The target is excisionase from Azospirillum, possibly a single domain of it: MHSQSHPICVTIKDAVKMIGVGNTKFHELLNSGEIEAVKSGRQTLVLTSSLHKYVENLPRRPIKG

The starting antibody Fv, with heavy (H:) and light (L:) chains each numbered sequentially, is: VH: QVQLVQSGAEVKKPGSSVKVSCKASGGTIRYGNVSWVRQAPGQGLEWMGWINPEFRTTNYAQKFQGRVIITADESSNTAYMELNSLKSEDTAVYYCAKNDLVIVSSFVAKLNDYPEIWGQGTMVTVSS VL: DIVLTQTPLSLPVSLGDQASISCRSSQSLVDSDGDNYLHWYLQKPGQSPKLLIYKASNRESGVPDRFSGSGSGTDFTLKISRVEAEDLGVYFCSQTADPLTITFGAGTKLELK

Predicted starting complex, target first:
């Protein structure tokens, strides 16, 4: 069954591949708080809701009226 | 059980553009990445780029940066690849291929980053 | 960019032979999780590529156990213990260790002598 759920968290490695930024840029976004992560034991897990907020806030080309 | 069905063969002139579609059935296109991979006649496989439809984010191979546009439309469950400024060396079969985002616990998912499901391919012929 | 070099480019066999195909990477394909992000595909004549082996040694569902993958780091091998007619075609290795790209080897054509 393909999951239709909306997972809460992914690893940093997976998040990088999902939003298409390099490791250096991704760690800058974590450090600035633009992307949020939590600890689960020794693992750092990225909140997918923060990936959505980051992408939604990217600059866009103005739409002519 | 996701299946990918691509649009039909195209014949194009140099300098024009082509847009190939890749429709998913048996599951949503939203999760995981959709890659585009081409194969010139008698040649190997060449990755062009991918899109993550959930985030609408793309990444392109350097060779195609500036000429390729990969998009997705969740409402039609379809990904697209547009290649501009076509040349004869762009004659190839173009494949879409999808990997999956898999739930591994109640709040963690894992990206299987290797394409598993491939479309049937779309022949694009560029000739004068 | 990670370059994958396959050898041989053509591998003539008789049915029932063992076949061995090499893939060498310009960079290590081991990630911090200990897994090797090297995969094998078979493209039969007139067909789309089909995943055989993922992460160096894991057979995809439905793939016969005469196919086995091995190797780590930069050197990887695909073996077919007894070649059958349905195994003929072009074999590609592929890497997903690079965070932003996928690359393929040039392919190895497995064909009858």
């Amino acid at each position: 069954m393909h999951s239709q759920s909306h997972p809460i968290c992914v690893t940093i490695k997976d998040a990088v591949k999902m939003i298409g930024v390099g490791n250096t840029k991704f760690h800058e976004l974590l450090n600035s708080g633009e992307i949020e992560a939590v600890k689960s034991g020794r693992q750092t897990l990225v909140l997918t809701s923060s990936l959505h907020k980051y992408v939604e806030n990217l600059p866009r080309r103005p739409i002519k009226g | 059980q996701v299946q990918l069905v691509q649009s039909g063969a195209e014949v194009k002139k140099p300098g024009s553009s082509v847009k190939v579609s890749c429709k998913a059935s048996g599951g949503t296109i939203r999760y995981g990445n959709v890659s585009w991979v081409r194969q010139a006649p008698g040649q190997g496989l060449e990755w062009m780029g991918w899109i993550n439809p959930e985030f609408r984010t793309t990444n392109y191979a350097q060779k195609f940066q500036g000429r390729v546009i990969i998009t997705a439309d969740e409402s039609s469950n379809t990904a697209y690849m547009e290649l501009n400024s076509l040349k004869s060396e762009d004659t190839a079969v173009y494949y879409c291929a999808k990997n999956d985002l898999v739930i591994v616990s109640s709040f963690v998912a894992k990206l299987n980053d290797y394409p598993e499901i491939w479309g049937q391919g779309t022949m694009v012929t560029v000739s004068s | 960019d990670i370059v994958l070099t396959q050898t041989p480019l053509s591998l003539p066999v008789s049915l029932g032979d063992q076949a061995s195909i090499s893939c060498r990477s310009s960079q290590s394909l081991v990630d911090s999780d200990g897994d090797n992000y090297l995969h094998w595909y078979l493209q039969k004549p007139g067909q789309s590529p089909k995943l055989l082996i993922y992460k160096a040694s894991n057979r995809e569902s439905g793939v016969p156990d005469r196919f086995s993958g091995s190797g780590s780091g930069t050197d990887f091998t695909l073996k077919i213990s007894r070649v059958e007619a349905e195994d003929l075609g072009v074999y590609f290795c592929s890497q997903t260790a690079d965070p932003l790209t996928i690359t393929f080897g040039a392919g190895t054509k497995l064909e009858l002598k």

All structures and binding outcomes here are computed predictions, with no affinity measurements behind them.

What happens when H:p.Trp50Ala is combined with H:p.Phe55Tyr? The variant is predicted to bind worse than the starting design. H:Trp50 lies against the target's Lys17, a contact that alanine loses. H:Tyr55 keeps phenylalanine's target partners: Met18, Ile19, Leu51, His52 and Val55. Losing the indole ring may be costly, though a hydroxyl on this largely hydrophobic patch could also contribute.

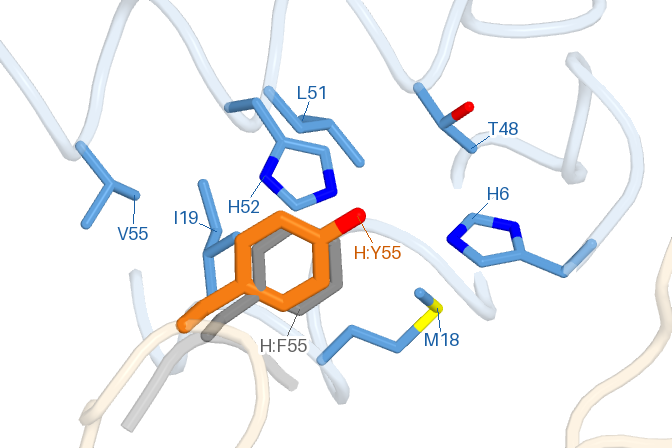
H:p.Phe55Tyr near the target's Met18, Ile19, Leu51, His52 and Val55, with the old side chain gray, the new one orange and target residues blue. Here and below, any dashes link polar atoms that lie close in one sampled model; a bond that most other predictions lack is treated as absent in the text.

How do H:p.Gly27Ser and H:p.Tyr31Phe fare in CDR-H1? Predicted binding is worse. H:Tyr31 rests on the target's His6, whereas phenylalanine only grazes its Gln4. Neither residue at H:27 makes a lasting contact, but replacing flexible glycine could affect the loop.

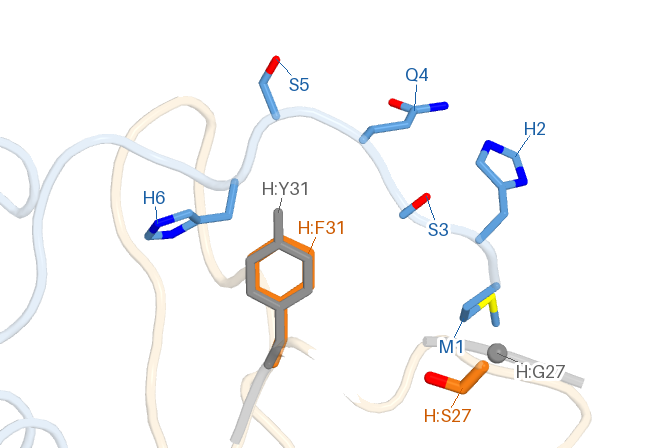
H:p.Tyr31Phe and H:p.Gly27Ser near the target's Gln4 and His6.

What about H:p.Arg30Pro with H:p.Ala109Leu? This pair is predicted to bind much worse. Proline loses arginine's faint contact with the target's His52. In CDR-H3, leucine keeps the backbone hydrogen bond with the target's Cys9 but shifts its packing from Pro7 to Ile8. H:Lys110 gains a salt bridge to the target's Asp14, while H:Leu111 leaves Lys17. Either proline's rigidity or leucine's bulk might distort a loop.

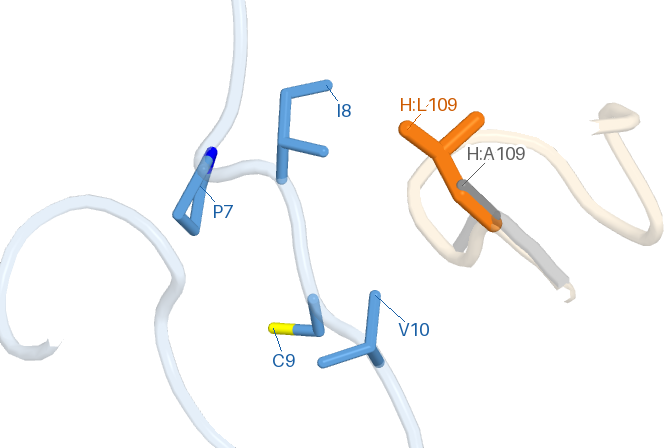
H:p.Ala109Leu beside the target's Pro7, Ile8 and Cys9.

What follows from H:p.Asp100Pro and H:p.Leu101Phe in CDR-H3? The variant is predicted to bind worse. H:100 has no stable target contact either way, and phenylalanine, like leucine, sits on the target's Met18. However, L:Thr96 loses its backbone hydrogen bond to the target's Lys17, suggesting a small rearrangement that either replacement could cause.

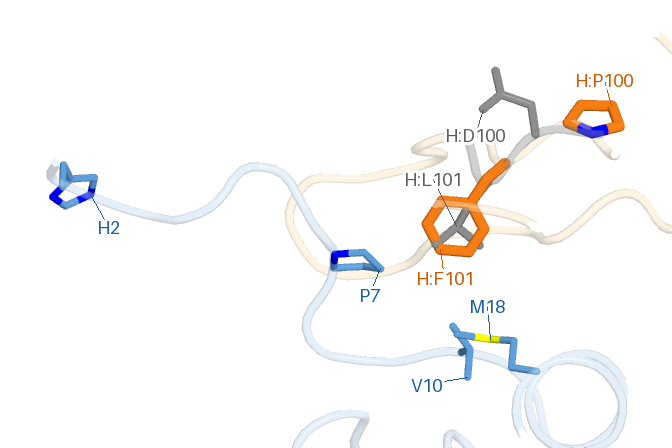
H:p.Leu101Phe and H:p.Asp100Pro near the target's Val10 and Met18.

How does H:p.Asn59Thr perform alongside L:p.Pro99Asp? The pair is predicted to bind better and becomes the best design so far. H:59 only brushes the target's Gly20, before and after. In CDR-L3, proline's glancing contacts give way to an aspartate that packs against the target's Val16 and hydrogen-bonds to the Asn23 backbone. That polar link, which proline's side chain cannot make, may help, but its effect is not isolated.

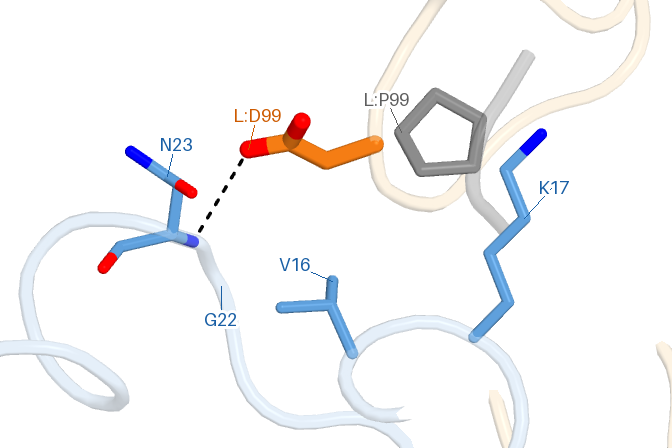
L:p.Pro99Asp beside the target's Val16, Lys17 and Asn23.

Building on that design, what does H:p.Leu111Tyr do? It is predicted to bind much worse, with no reliable bound arrangement. H:Leu111 nestles against the target's Asp14 and Lys17 and bonds to Asp14 through its backbone. A larger, rigid ring probably fits this space poorly.

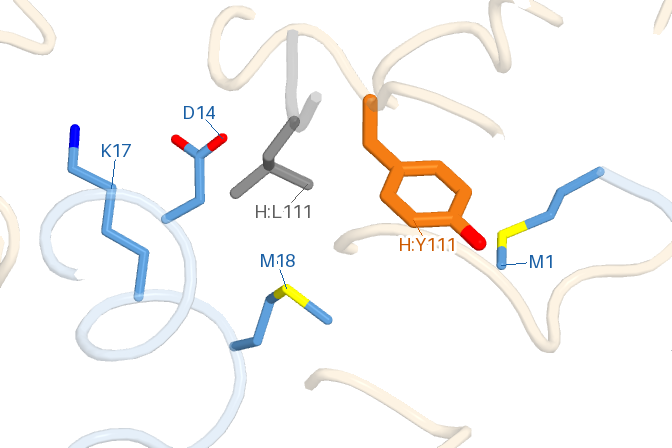
H:p.Leu111Tyr, overlaid on the earlier pose, near the target's Asp14, Lys17 and Met18.

What is the effect of H:p.Asn99Gln in CDR-H3? Predicted binding is better, so this becomes the best design so far. Neither amide holds a steady target contact. Elsewhere, H:Trp50 gains a hydrogen bond to the backbone of the target's Lys17, while H:Asp113 loses its salt bridge to that lysine. The contacts do not clearly explain the gain, which may come from loop shape.

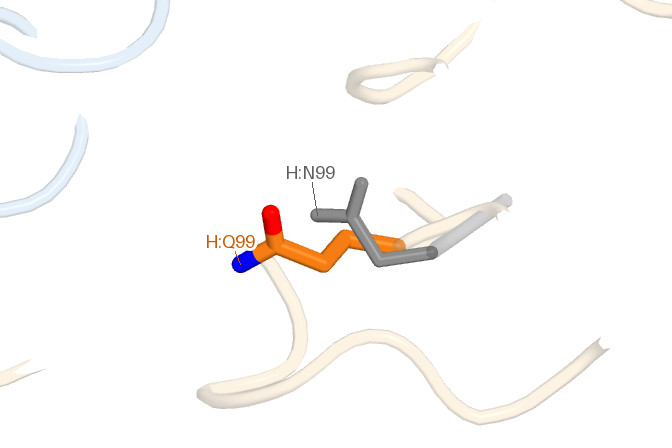
Close-up of H:p.Asn99Gln, with no target residue near enough to draw.

With H:Gln99 in place, how do H:p.Asn33Gly and H:p.Leu101Val compare? Together they are predicted to bind much worse. Glycine removes H:Asn33's hydrogen bond to the backbone of the target's Lys17, and the shorter valine scarcely reaches Met18. H:Trp50 and L:Asp98 also lose hydrogen bonds to that lysine. H:Trp50 and H:Leu111 now lean on the target's Met18, apparently without compensating.

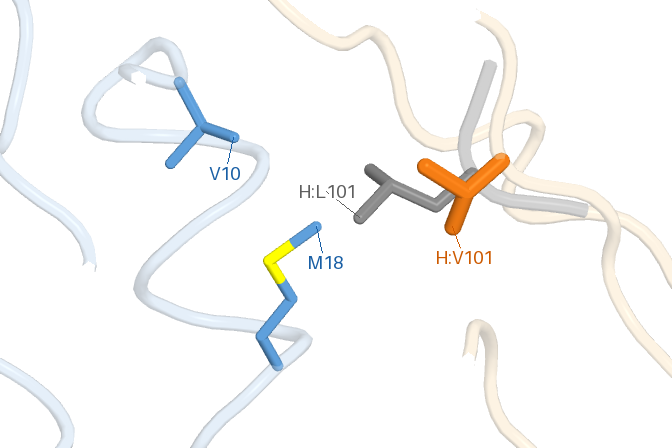
H:p.Leu101Val near the target's Val10 and Met18.

And H:p.Asn33Gln on its own? It is predicted to bind much worse, and its placement on the target is uncertain. Glutamine keeps the amide but adds a carbon, suggesting that the bond to the target's Lys17 backbone depends on asparagine's exact reach.

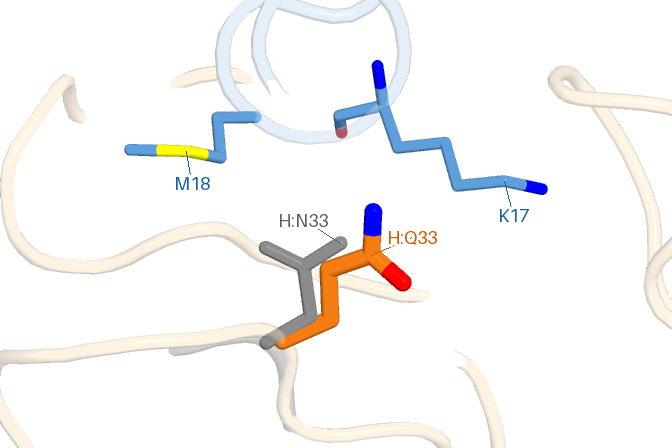
H:p.Asn33Gln, overlaid on the earlier pose, beside the target's Lys17 and Met18.

What comes of H:p.Leu111Asp plus L:p.Thr96Val? Much worse binding is predicted, and no dependable complex emerges. Aspartate would replace leucine's nonpolar packing with a negative charge beside the target's Asp14, a plausible repulsion. L:Thr96 bonds to the target's Lys17 through its backbone, which valine retains, although losing the hydroxyl might unsettle CDR-L3.

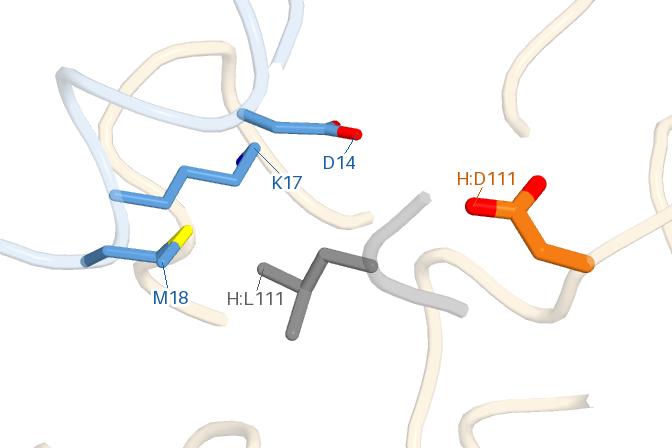
H:p.Leu111Asp, overlaid on the earlier pose, near the target's Asp14 and Lys17.

Where does H:p.Pro115Leu with L:p.Asp99Pro lead? The variant is predicted to bind about as well, and the best design so far stays. H:115 makes no lasting contact in either form. Restoring L:Pro99 gives up the packing on the target's Val16 and the bond to Asn23, and L:Asp98 loses its bond to Lys17. Either H:Leu115 offsets these losses or L:Asp99 matters less than its contacts suggest.

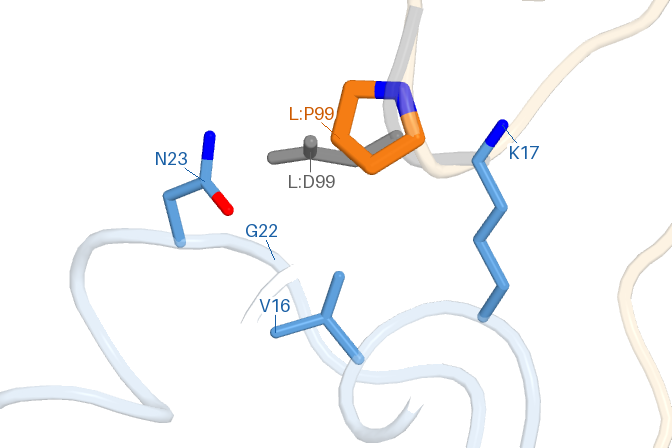
L:p.Asp99Pro beside the target's Val16, Lys17 and Asn23.

How are H:p.Arg30Ala and L:p.Thr96Pro received? They are predicted to bind much worse, with no trustworthy binding position. H:Arg30 only skims the target's His52, while L:Thr96's backbone bonds to Lys17. Proline could bend that backbone away, but arginine may also matter, since both variants lacking it fare badly.

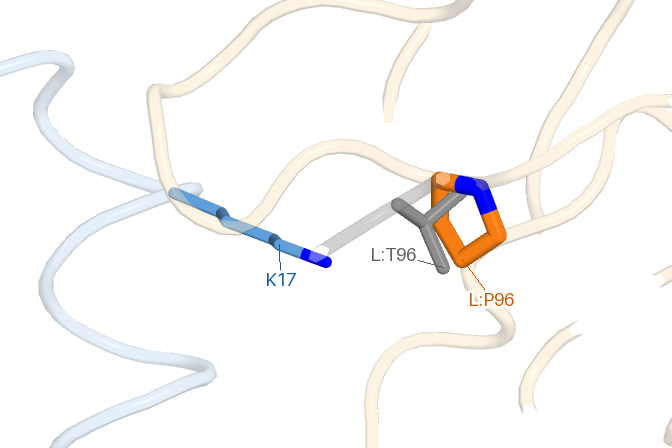
L:p.Thr96Pro near the target's Lys17.

What results from H:p.Thr57Arg and L:p.Leu100Arg? The prediction is much worse binding, without a well-defined complex. H:Thr57 hydrogen-bonds to the target's Met18 backbone and touches Ile19 and Val55, while L:Leu100 covers its Gly20, Val21 and Gly22. Long, charged arginines probably suit these close, largely nonpolar contacts poorly, though either could be responsible.

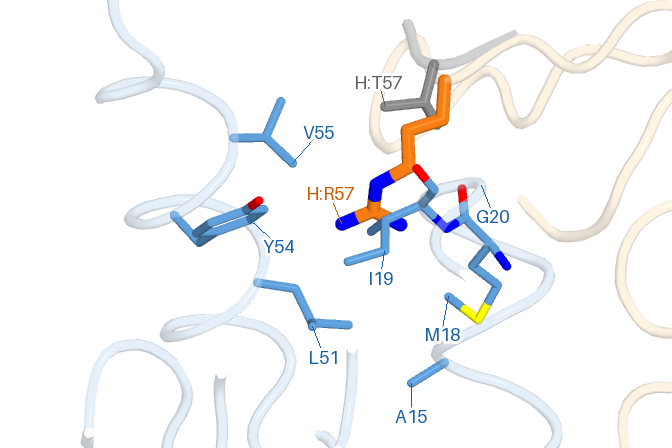
H:p.Thr57Arg, overlaid on the earlier pose, near the target's Met18, Ile19 and Val55.

What does H:p.Phe107Ser change in CDR-H3? It is predicted to bind worse. The backbone hydrogen bond with the target's Cys9 survives, but H:Trp50 loses its bond to Lys17 and H:Thr57 its contact with Val55. A substantial hydrophobic side chain may help position the loop in a way serine cannot.

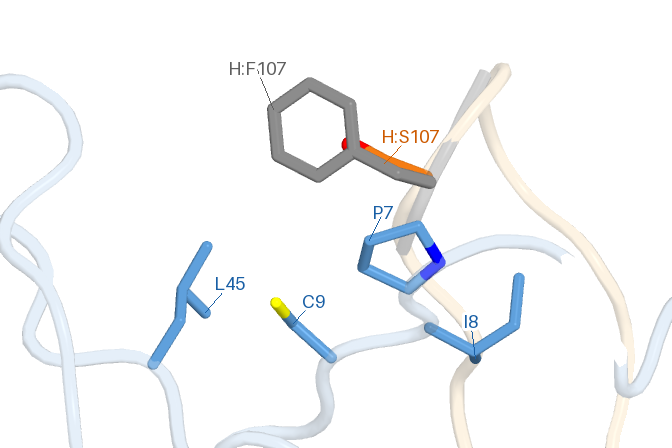
H:p.Phe107Ser near the target's Ile8, Cys9 and Leu45.

How does H:p.Leu101Phe behave with H:p.Phe107Ile? This variant is predicted to bind better and becomes the best design so far. H:Phe101 spans the target's Val10 as well as Met18. Isoleucine, hydrophobic and suited to extended backbones, keeps the bond with the target's Cys9. H:Ile103 gains packing on the target's Ile8, and L:Asp99 gains contacts with Lys17 and Asn23. Broader nonpolar coverage may explain the improvement, but H:Phe101 fared worse alongside H:Pro100 in an earlier background, so context probably matters.

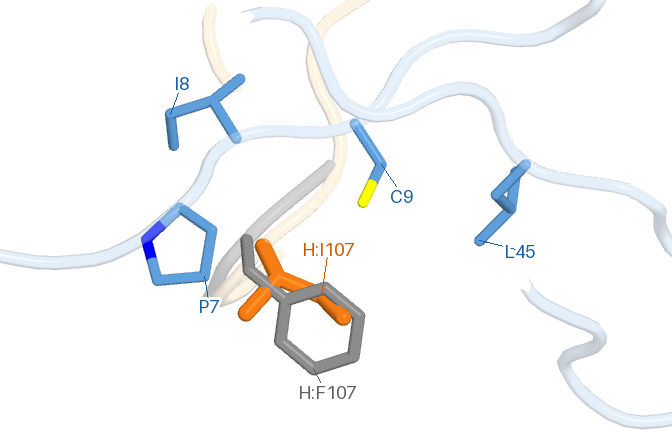
H:p.Phe107Ile near the target's Ile8, Cys9 and Leu45.

This is the best design overall, predicted to bind much better than the start. It carries H:p.Asn59Thr, H:p.Asn99Gln, H:p.Leu101Phe, H:p.Phe107Ile and L:p.Pro99Asp: VH: QVQLVQSGAEVKKPGSSVKVSCKASGGTIRYGNVSWVRQAPGQGLEWMGWINPEFRTTTYAQKFQGRVIITADESSNTAYMELNSLKSEDTAVYYCAKQDFVIVSSIVAKLNDYPEIWGQGTMVTVSS VL: DIVLTQTPLSLPVSLGDQASISCRSSQSLVDSDGDNYLHWYLQKPGQSPKLLIYKASNRESGVPDRFSGSGSGTDFTLKISRVEAEDLGVYFCSQTADDLTITFGAGTKLELK

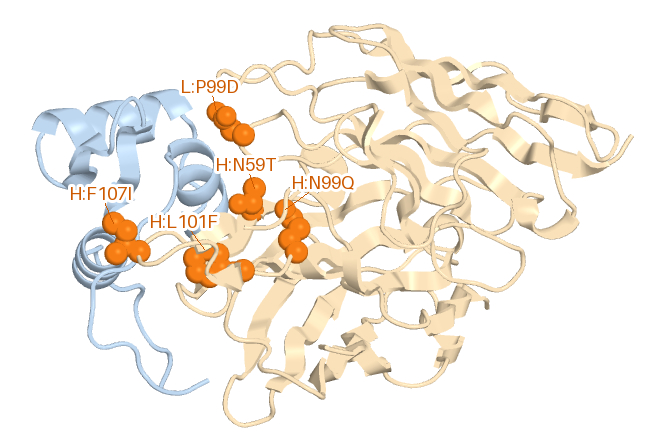
The whole final complex, with the target pale blue, the binder pale orange and side chains that differ from the start as orange spheres.

What does this target want from a binder? The predictions favor close packing and precise hydrogen bonds around its helical Lys17 and Met18. The target's Lys17 is held by the short amide of H:Asn33, the ring of H:Trp50, the aliphatic H:Leu111 and the CDR-L3 backbone. Its nonpolar surface from Val10 and Met18 to Leu51 suits aromatic H:Phe101 and H:Phe55, with compact H:Thr57 alongside and L:Leu100 over the Gly20 loop. Its Cys9 pairs with the backbones of hydrophobic H:Ile107 and small H:Ala109, while its Lys13 and Asp14 meet opposite charges in L:Asp31 and H:Lys110. Away from the contacts, glutamine is preferred to asparagine at H:99.

The predictions argue against lengthening H:33, placing tyrosine at H:111 or serine at H:107. Less certainly, because the replacements came in pairs, they discourage trimming H:50 or H:101, charge at H:57, H:111 or L:100, and proline at H:30, H:100 or L:96.